Changing a nanobody against the XisI protein

Target, the XisI protein from Cyanobacteriota: MDSHIIFYRECVKNFLGQYESLQDENSKIELIFDDERMRYMVLWVGWHKYKRIHQCAVHIDIVGDRILIQRNDTEDAIAEKLVEMGISQENILMSFIHPQHQDYEEKEVGVVAAIANAN

Starting nanobody binder, numbered sequentially along its chain: QVQLVESGGGMVQPGGSLRLSCAASGFTSAFYIDSWVRRAPGKGPEWVSDITAGGGLTWYADSVKGRFTISRDNAKNTLYLQMNSLKPEDTALYYCAREVIFSEDGIIHWGQGTQVTVSS

Co-folded model of the target and the binder:
């Protein structure tokens, strides 16, 4: 296994591990770490008053030399924290923001045009 | 020292719109639920809407569903309530509140409120 991948896994698991013991009378955090597929999730499960809580609060994937933050429903600045741990900022992507809202319109228009022309 | 400060209230005619803001400062928890709660004249508090810290879950009272939208901008530490199609019965003092989750004390922190008045 590439040393960069081992380092990424250790950073992600150590950072998300901070949530492991969080619980109260009505809800808790469950960590779901899949090292084989490099998928890391933080589930918030239970109740807040009479409202059902069942959500993936954090979802991080490691794909190649990149870290994909698929979801962050916390106040923690996860990307910044991972950079502080030594991961290069260019290798961290916030995948929960649609490319069109990140000035990716030129590529989207080109893809749509290519599809239309292929018909 | 934690603080919540509402703004954006005012007078509006029925059918109009307003956007309330709630600026938060001094909080350090990763998990919380923010709320809008209103108090109409002569009545007790009425829950309006909830949102999680990252905005991933929202809930609305039946009386406002479809007309109000709760949102947040965490870069600005600000909670919002967009109020559309306002009715006279929406007239109230609107408070924001924050409950820090997984906290030992279970304290709900409140702002001082912003007045919304809907009348012709």
């Amino acid at each position: 296994m590439d040393s960069h991948i081992i380092f990424y896994r250790e950073c992600v698991k150590n950072f998300l591990g901070q949530y492991e013991s969080l619980q109260d009378e009505n809800s808790k955090i469950e960590l779901i770490f899949d090292d084989e597929r490099m998928r890391y999730m933080v589930l918030w499960v239970g109740w807040h008053k009479y409202k059902r809580i069942h959500q993936c609060a954090v979802h991080i994937d490691i794909v190649g030399d990149r870290i994909l933050i698929q979801r962050n429903d916390t106040e923690d600045a996860i990307a910044e924290k991972l950079v502080e741990m030594g991961i290069s900022q260019e290798n961290i992507l916030m995948s929960f923001i649609h490319p069109q809202h990140q000035d990716y319109e030129e590529k989207e228009v080109g893809v749509v045009a290519a599809i239309a022309n292929a018909n | 020292q934690v603080q919540l400060v509402e703004s954006g209230g005012g007078m509006v005619q029925p059918g109009g719109s307003l956007r309330l803001s709630c600026a938060a400062s001094g909080f350090t928890s990763a998990f919380y639920i923010d709320s809008w709660v209103r108090r109409a004249p002569g009545k007790g508090p009425e829950w309006v809407s909830d949102i999680t810290a990252g905005g991933g879950l929202t809930w609305y009272a039946d009386s406002v569903k479809g007309r109000f939208t709760i949102s947040r901008d965490n870069a600005k530490n600000t909670l919002y309530l967009q109020m559309n199609s306002l009715k006279p019965e929406d007239t109230a003092l609107y408070y924001c509140a924050r409950e820090v989750i997984f906290s030992e004390d279970g304290i709900i922190h409140w702002g001082q409120g912003t007045q919304v008045t809907v009348s012709s």

All structures and binding outcomes here are computed predictions, not measurements.

1. Problem: Binder Thr52 touches target Trp44 and hydrogen-bonds to Asp73, while binder Glu99 bonds to target His48 and Lys49. What does T52K/E99Q do? Solution: Predicted binding is weaker, so the starting nanobody remains the working design. The binder shifts, with Lys52 reaching target Gln55 and Gln99 finding no steady partner. Added bulk at 52 or the lost salt bridge to Lys49 could be responsible.

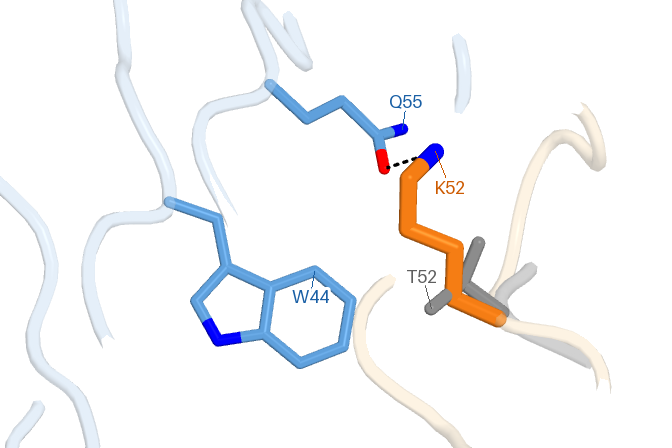
T52K near target Trp44 and Gln55, with the old binder laid onto the new pose (old side chain gray, new orange, target blue). These views use one predicted model apiece and draw its polar contacts as dashes; the description keeps to bonds found in a majority of the models.

2. Problem: Binder Ile33 rests against target Trp44 and His48, and binder Thr52 against Trp44 and Asp73. How does I33V/T52Y fare? Solution: It gives a predicted loss and is dropped. Val33 no longer reaches Trp44, while Tyr52 gains target His48 and Ile53 but gives up the Asp73 bond. Either sacrifice may outweigh the additions.

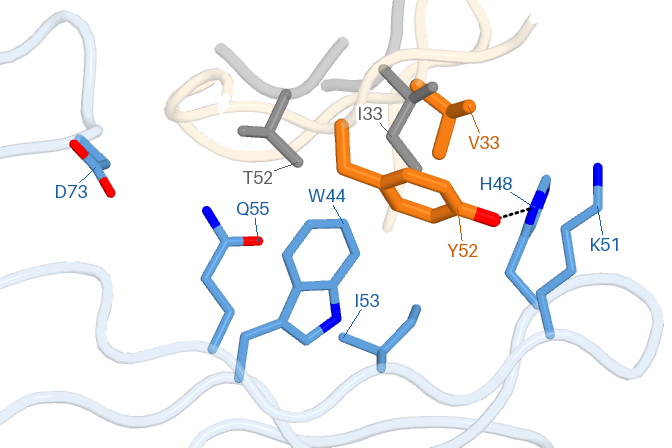
I33V/T52Y beside target Trp44, His48, Ile53 and Asp73.

3. Problem: Binder Phe31 nestles among target Tyr19, Leu22, Ile29, Trp44, Ala57 and Thr74. Binder Thr52 and the Gly55 backbone bond to target Asp73. What follows from F31V/T52K/G55H? Solution: Predicted affinity is far lower, and the mutant is discarded. It cannot be placed reliably on the target. Removing a ring from a hydrophobic patch is a plausible cause, but the three changes cannot be separated.

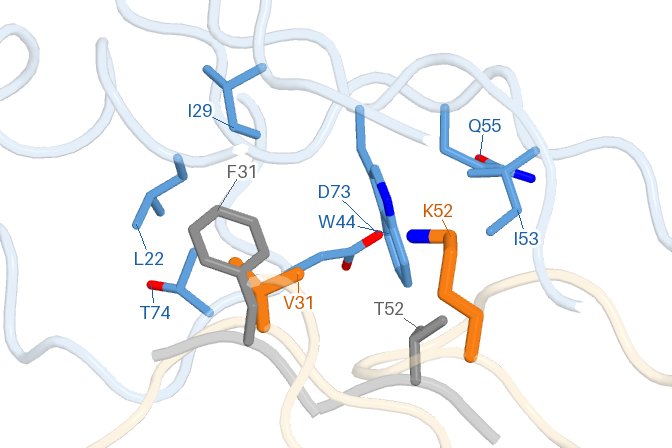
F31V and T52K with target Leu22, Ile29, Trp44 and Asp73.

4. Problem: The backbone of binder Gly54 hydrogen-bonds to target Asp73. What happens with G54R? Solution: Predicted binding is about the same, and glycine stays. Arg54 lies against target Asp73 and Thr74 and bonds to the Asn119 backbone, perhaps just offsetting the lost bond.

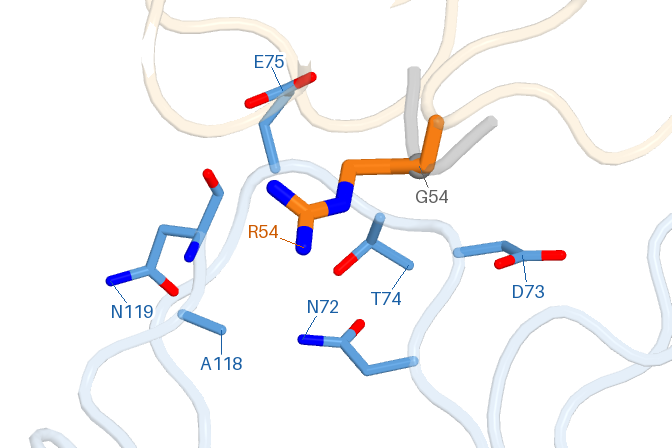
G54R near target Asp73, Thr74 and Asn119.

5. Problem: Binder Ala53, in CDR2, touches target Thr74. What does adding a hydroxyl through A53S do? Solution: It brings a predicted gain and enters the working design. The Ser53 backbone and neighboring Thr52 both hydrogen-bond to target Gln55, although binder Phe31 loses Thr74. Serine may help by settling the loop against this target strand.

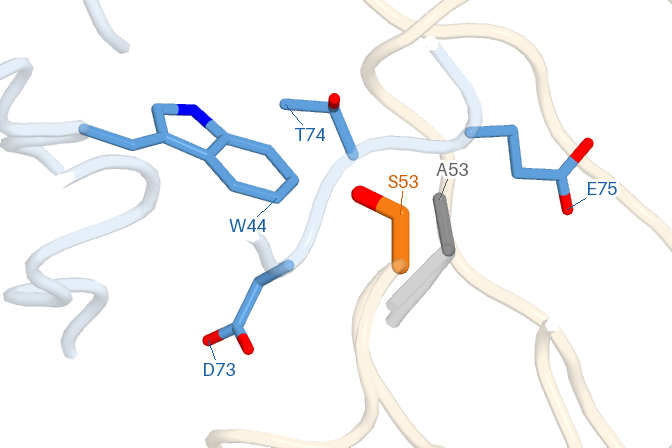
A53S with target Trp44, Asp73, Thr74 and Glu75.

6. Problem: Binder Leu57 leans on target Ile53, and binder Ile108 has no lasting target contact. How does L57I/I108T compare? Solution: Predicted affinity is essentially unchanged, so neither change is kept. Ile57 still meets Ile53, as suits a similar hydrophobic side chain. Some contacts with target Asp73 and Glu75 disappear without evident cost.

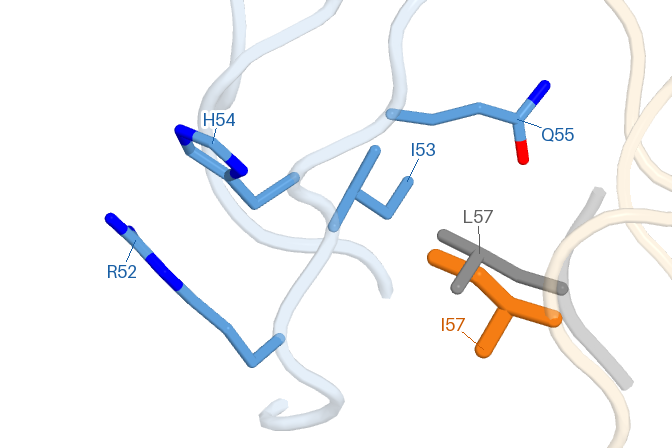
L57I alongside target Arg52, Ile53, His54 and Gln55.

7. Problem: Binder Ile33 touches target Trp44 and His48, and binder Asp50 forms a salt bridge with target Lys51. Binder Phe102 fits among target Leu22, Gln23, Asp24, Ser27, Lys28, Ile29 and Trp44. What comes of I33V/D50S/F102Y? Solution: The predicted loss is large, and the working design stands. Val33 loses Trp44, Ser50 only grazes Lys51, and Tyr102 hydrogen-bonds to Ser27, Trp44 and the Lys28 backbone. These new bonds apparently cannot replace the lost charge pair and packing.

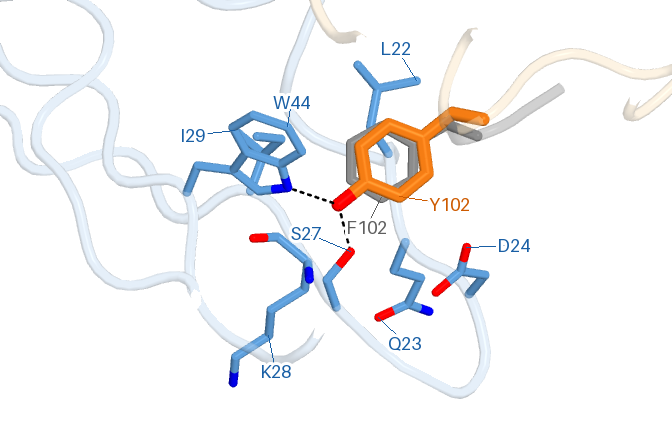
F102Y among target Leu22, Ser27, Lys28, Ile29 and Trp44.

8. Problem: Binder Tyr32, in CDR1, touches and hydrogen-bonds to target Glu75. Binder Leu57 meets target Ile53, while binder Ile108 has no steady partner. What does Y32I/L57I/I108T do? Solution: Predicted binding is stronger, and all three changes carry forward. Ile32 still touches Glu75, Ile57 adds target Gln55, and binder Ala30 gains target Tyr19 and a backbone bond to Glu75. Since the other two changes are neutral together in mutant 6, Y32I probably makes the difference, perhaps by reseating CDR1.

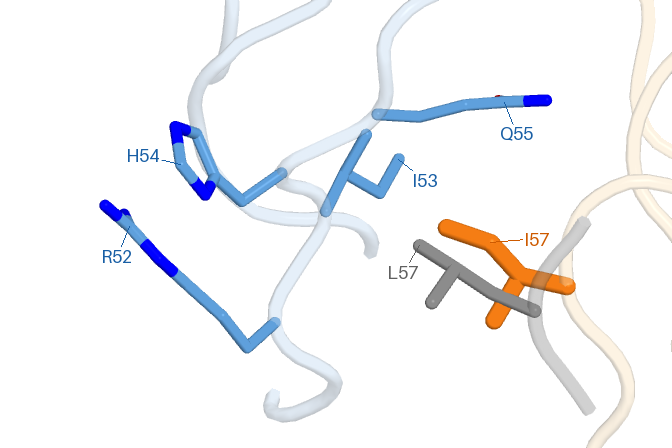
L57I near target Ile53 and Gln55.

9. Problem: The backbone of binder Gly54 now bonds to target Glu75. What is the effect of G54A? Solution: Predicted affinity is lower, so glycine remains. Ala54 touches target Asp73 and loses the Glu75 bond, which may explain the result. Size alone is an unlikely reason, since arginine is tolerated in an earlier working design.

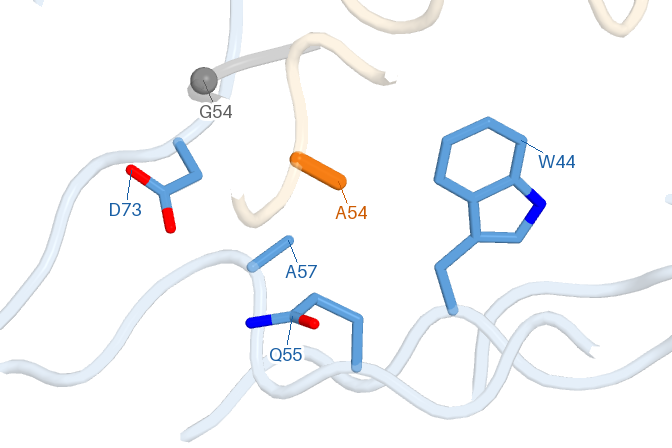
G54A near target Gln55 and Asp73, with the old binder laid onto the new pose.

10. Problem: Binder Ile57 lies against target Ile53 and Gln55. How does I57P fare? Solution: A large predicted loss rules it out. Pro57 merely brushes target Arg52 and Gln55, and binder Trp59 also loses Ile53. Proline's rigid ring probably fits this stretch of CDR2 poorly.

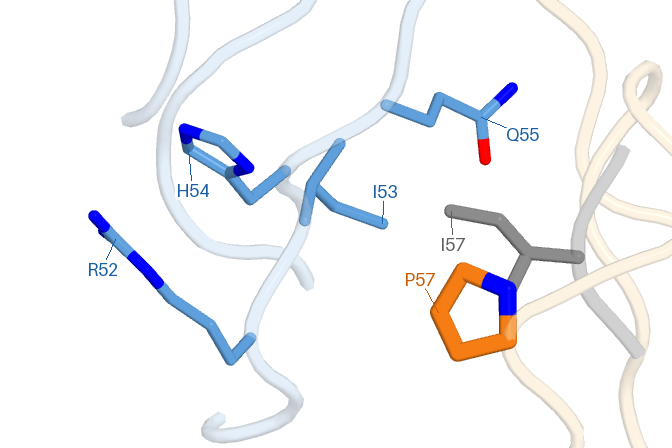
I57P beside target Arg52, Ile53 and Gln55.

11. Problem: Binder Thr52 sits against target Trp44. What does the longer side chain of T52Q do? Solution: Predicted binding is much weaker, and threonine stays. Gln52 touches Trp44 and target Gln55, but binder Ile57 loses target Ile53 and Gln55. A larger residue at 52 may crowd the interface, consistent with the mutants containing lysine or tyrosine there.

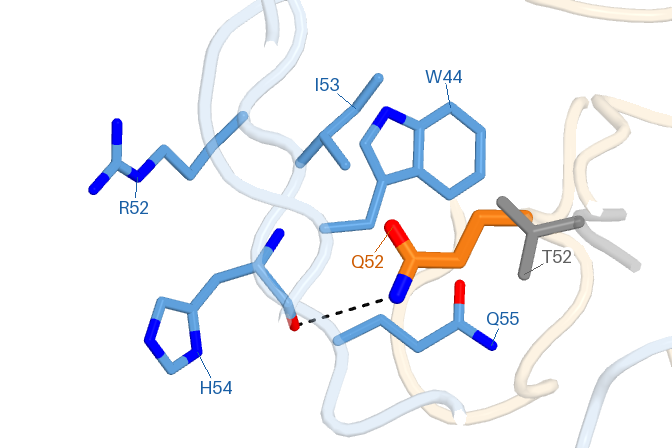
T52Q with target Trp44, Ile53 and Gln55.

12. Problem: Binder Ile57 contacts target Ile53 and Gln55, while binder Val100, in CDR3, makes no stable contact. What results from I57Q/V100P? Solution: Predicted affinity is higher, and both changes join the working design. Gln57 keeps the packing and hydrogen-bonds to target Gln55 and the backbones of Arg52 and His54. Its amide seems well suited to these polar groups. Pro100 has no steady partner but could contribute by stiffening CDR3.

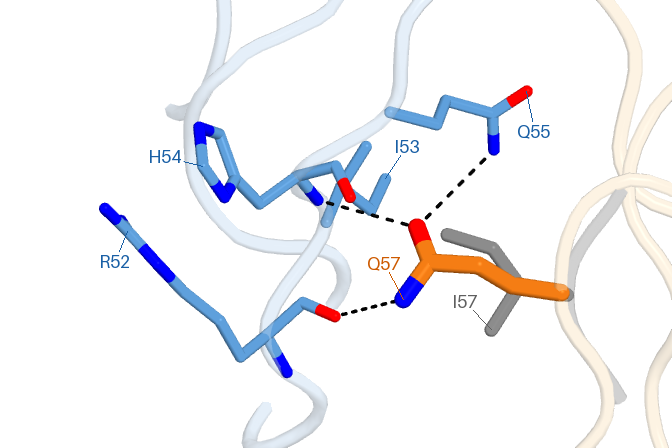
I57Q alongside target Arg52, Ile53, His54 and Gln55.

13. Problem: Binder Ala30 touches target Tyr19 and shares a backbone bond with Glu75. Binder Phe102 fills the site around target Leu22, Ile29 and Trp44. What about A30K/F102I? Solution: Predicted affinity falls steeply, and neither change is kept. Lys30 trades the Glu75 bond for a salt bridge with target Asp76, while Ile102 loses target Asp24, Ser27 and Lys28. The missing ring is a likely cause, though Lys30 may share the blame.

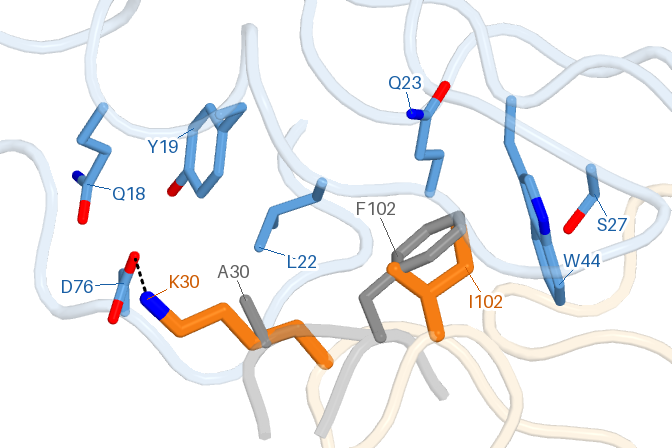
A30K/F102I with target Tyr19, Leu22, Ser27, Trp44 and Asp76.

14. Problem: Binder Ala30 meets target Tyr19 and Glu75, and binder Gln57 bonds to target Arg52, His54 and Gln55. How does A30S/Q57S compare? Solution: The mutant shows a predicted loss and is set aside. Ser30 exchanges Tyr19 for a hydrogen bond to target Asp76. Ser57 retains only the Gln55 bond, probably being too short to reach the target backbone.

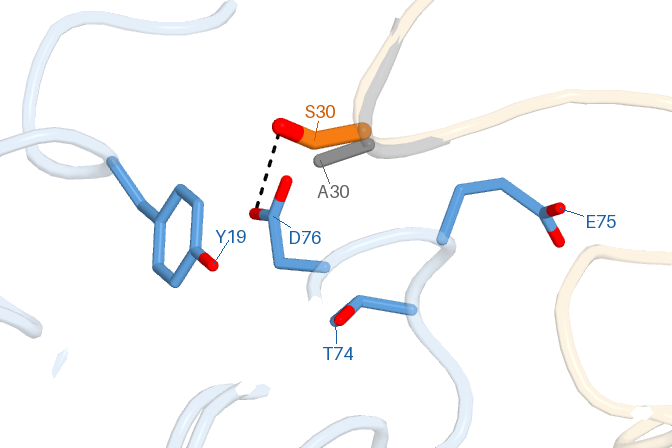
A30S near target Tyr19, Glu75 and Asp76.

15. Problem: Binder Ile32 rests on target Glu75, and binder Gln57 spans target Arg52 to Gln55. What does I32Y/Q57N do? Solution: Predicted binding is far weaker, so the working design holds. Tyr32 hardly reaches Glu75, and binder Ala30 loses both Glu75 and target Tyr19. Asn57 keeps target Ile53 and His54 but loses Arg52 and Gln55. A disturbed CDR1 and a shorter amide may both matter.

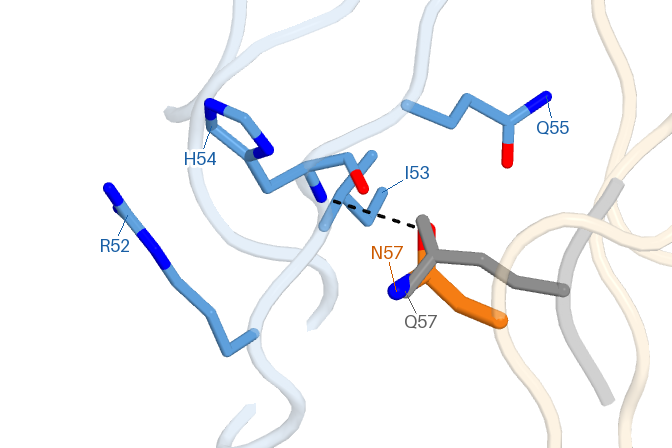
Q57N beside target Arg52, Ile53, His54 and Gln55.

16. Problem: Binder Ala30 touches target Tyr19 and bonds to the Glu75 backbone. What does A30S do alone? Solution: Predicted affinity stays about level, and alanine is retained. Ser30 keeps the backbone bond and swaps Tyr19 for a bond to target Asp76, apparently an even trade. This points to Q57S as the source of the loss in mutant 14.

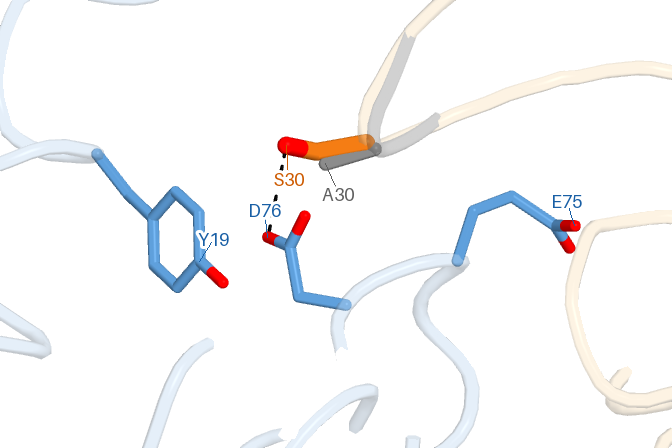
A30S with target Tyr19, Glu75 and Asp76, the old binder laid onto the new pose.

The best design is mutant 12, which carries Y32I/A53S/L57Q/V100P/I108T and has far stronger predicted binding than the starting nanobody.

Final sequence: QVQLVESGGGMVQPGGSLRLSCAASGFTSAFIIDSWVRRAPGKGPEWVSDITSGGGQTWYADSVKGRFTISRDNAKNTLYLQMNSLKPEDTALYYCAREPIFSEDGITHWGQGTQVTVSS

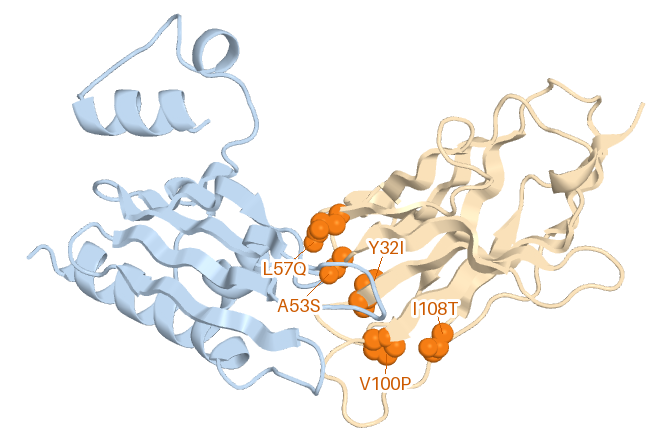
The final complex, with the target pale blue, the binder pale orange and side chains that differ from the start as orange spheres.

The predictions favor aromatic rings at binder positions 31 and 102, covering target Leu22, Ile29 and Trp44, with binder Ile33 and Ile101 also against Trp44. They favor keeping acidic binder Asp50 and Glu99 opposite target Lys51 and His48. These preferences rest on contacts and combined changes, since none of these positions is changed alone.

In the binder's CDR2, the favored residues are a compact threonine at 52, serine at 53, glycine at 54 and a glutamine at 57 long enough to bond to the target backbone. In CDR1, isoleucine is preferred to tyrosine at 32, beside target Glu75, and position 30 accepts alanine or serine. The predictions argue against larger residues at 52, alanine at 54, proline or short polar residues at 57 and, less certainly, giving up either ring or either acidic side chain.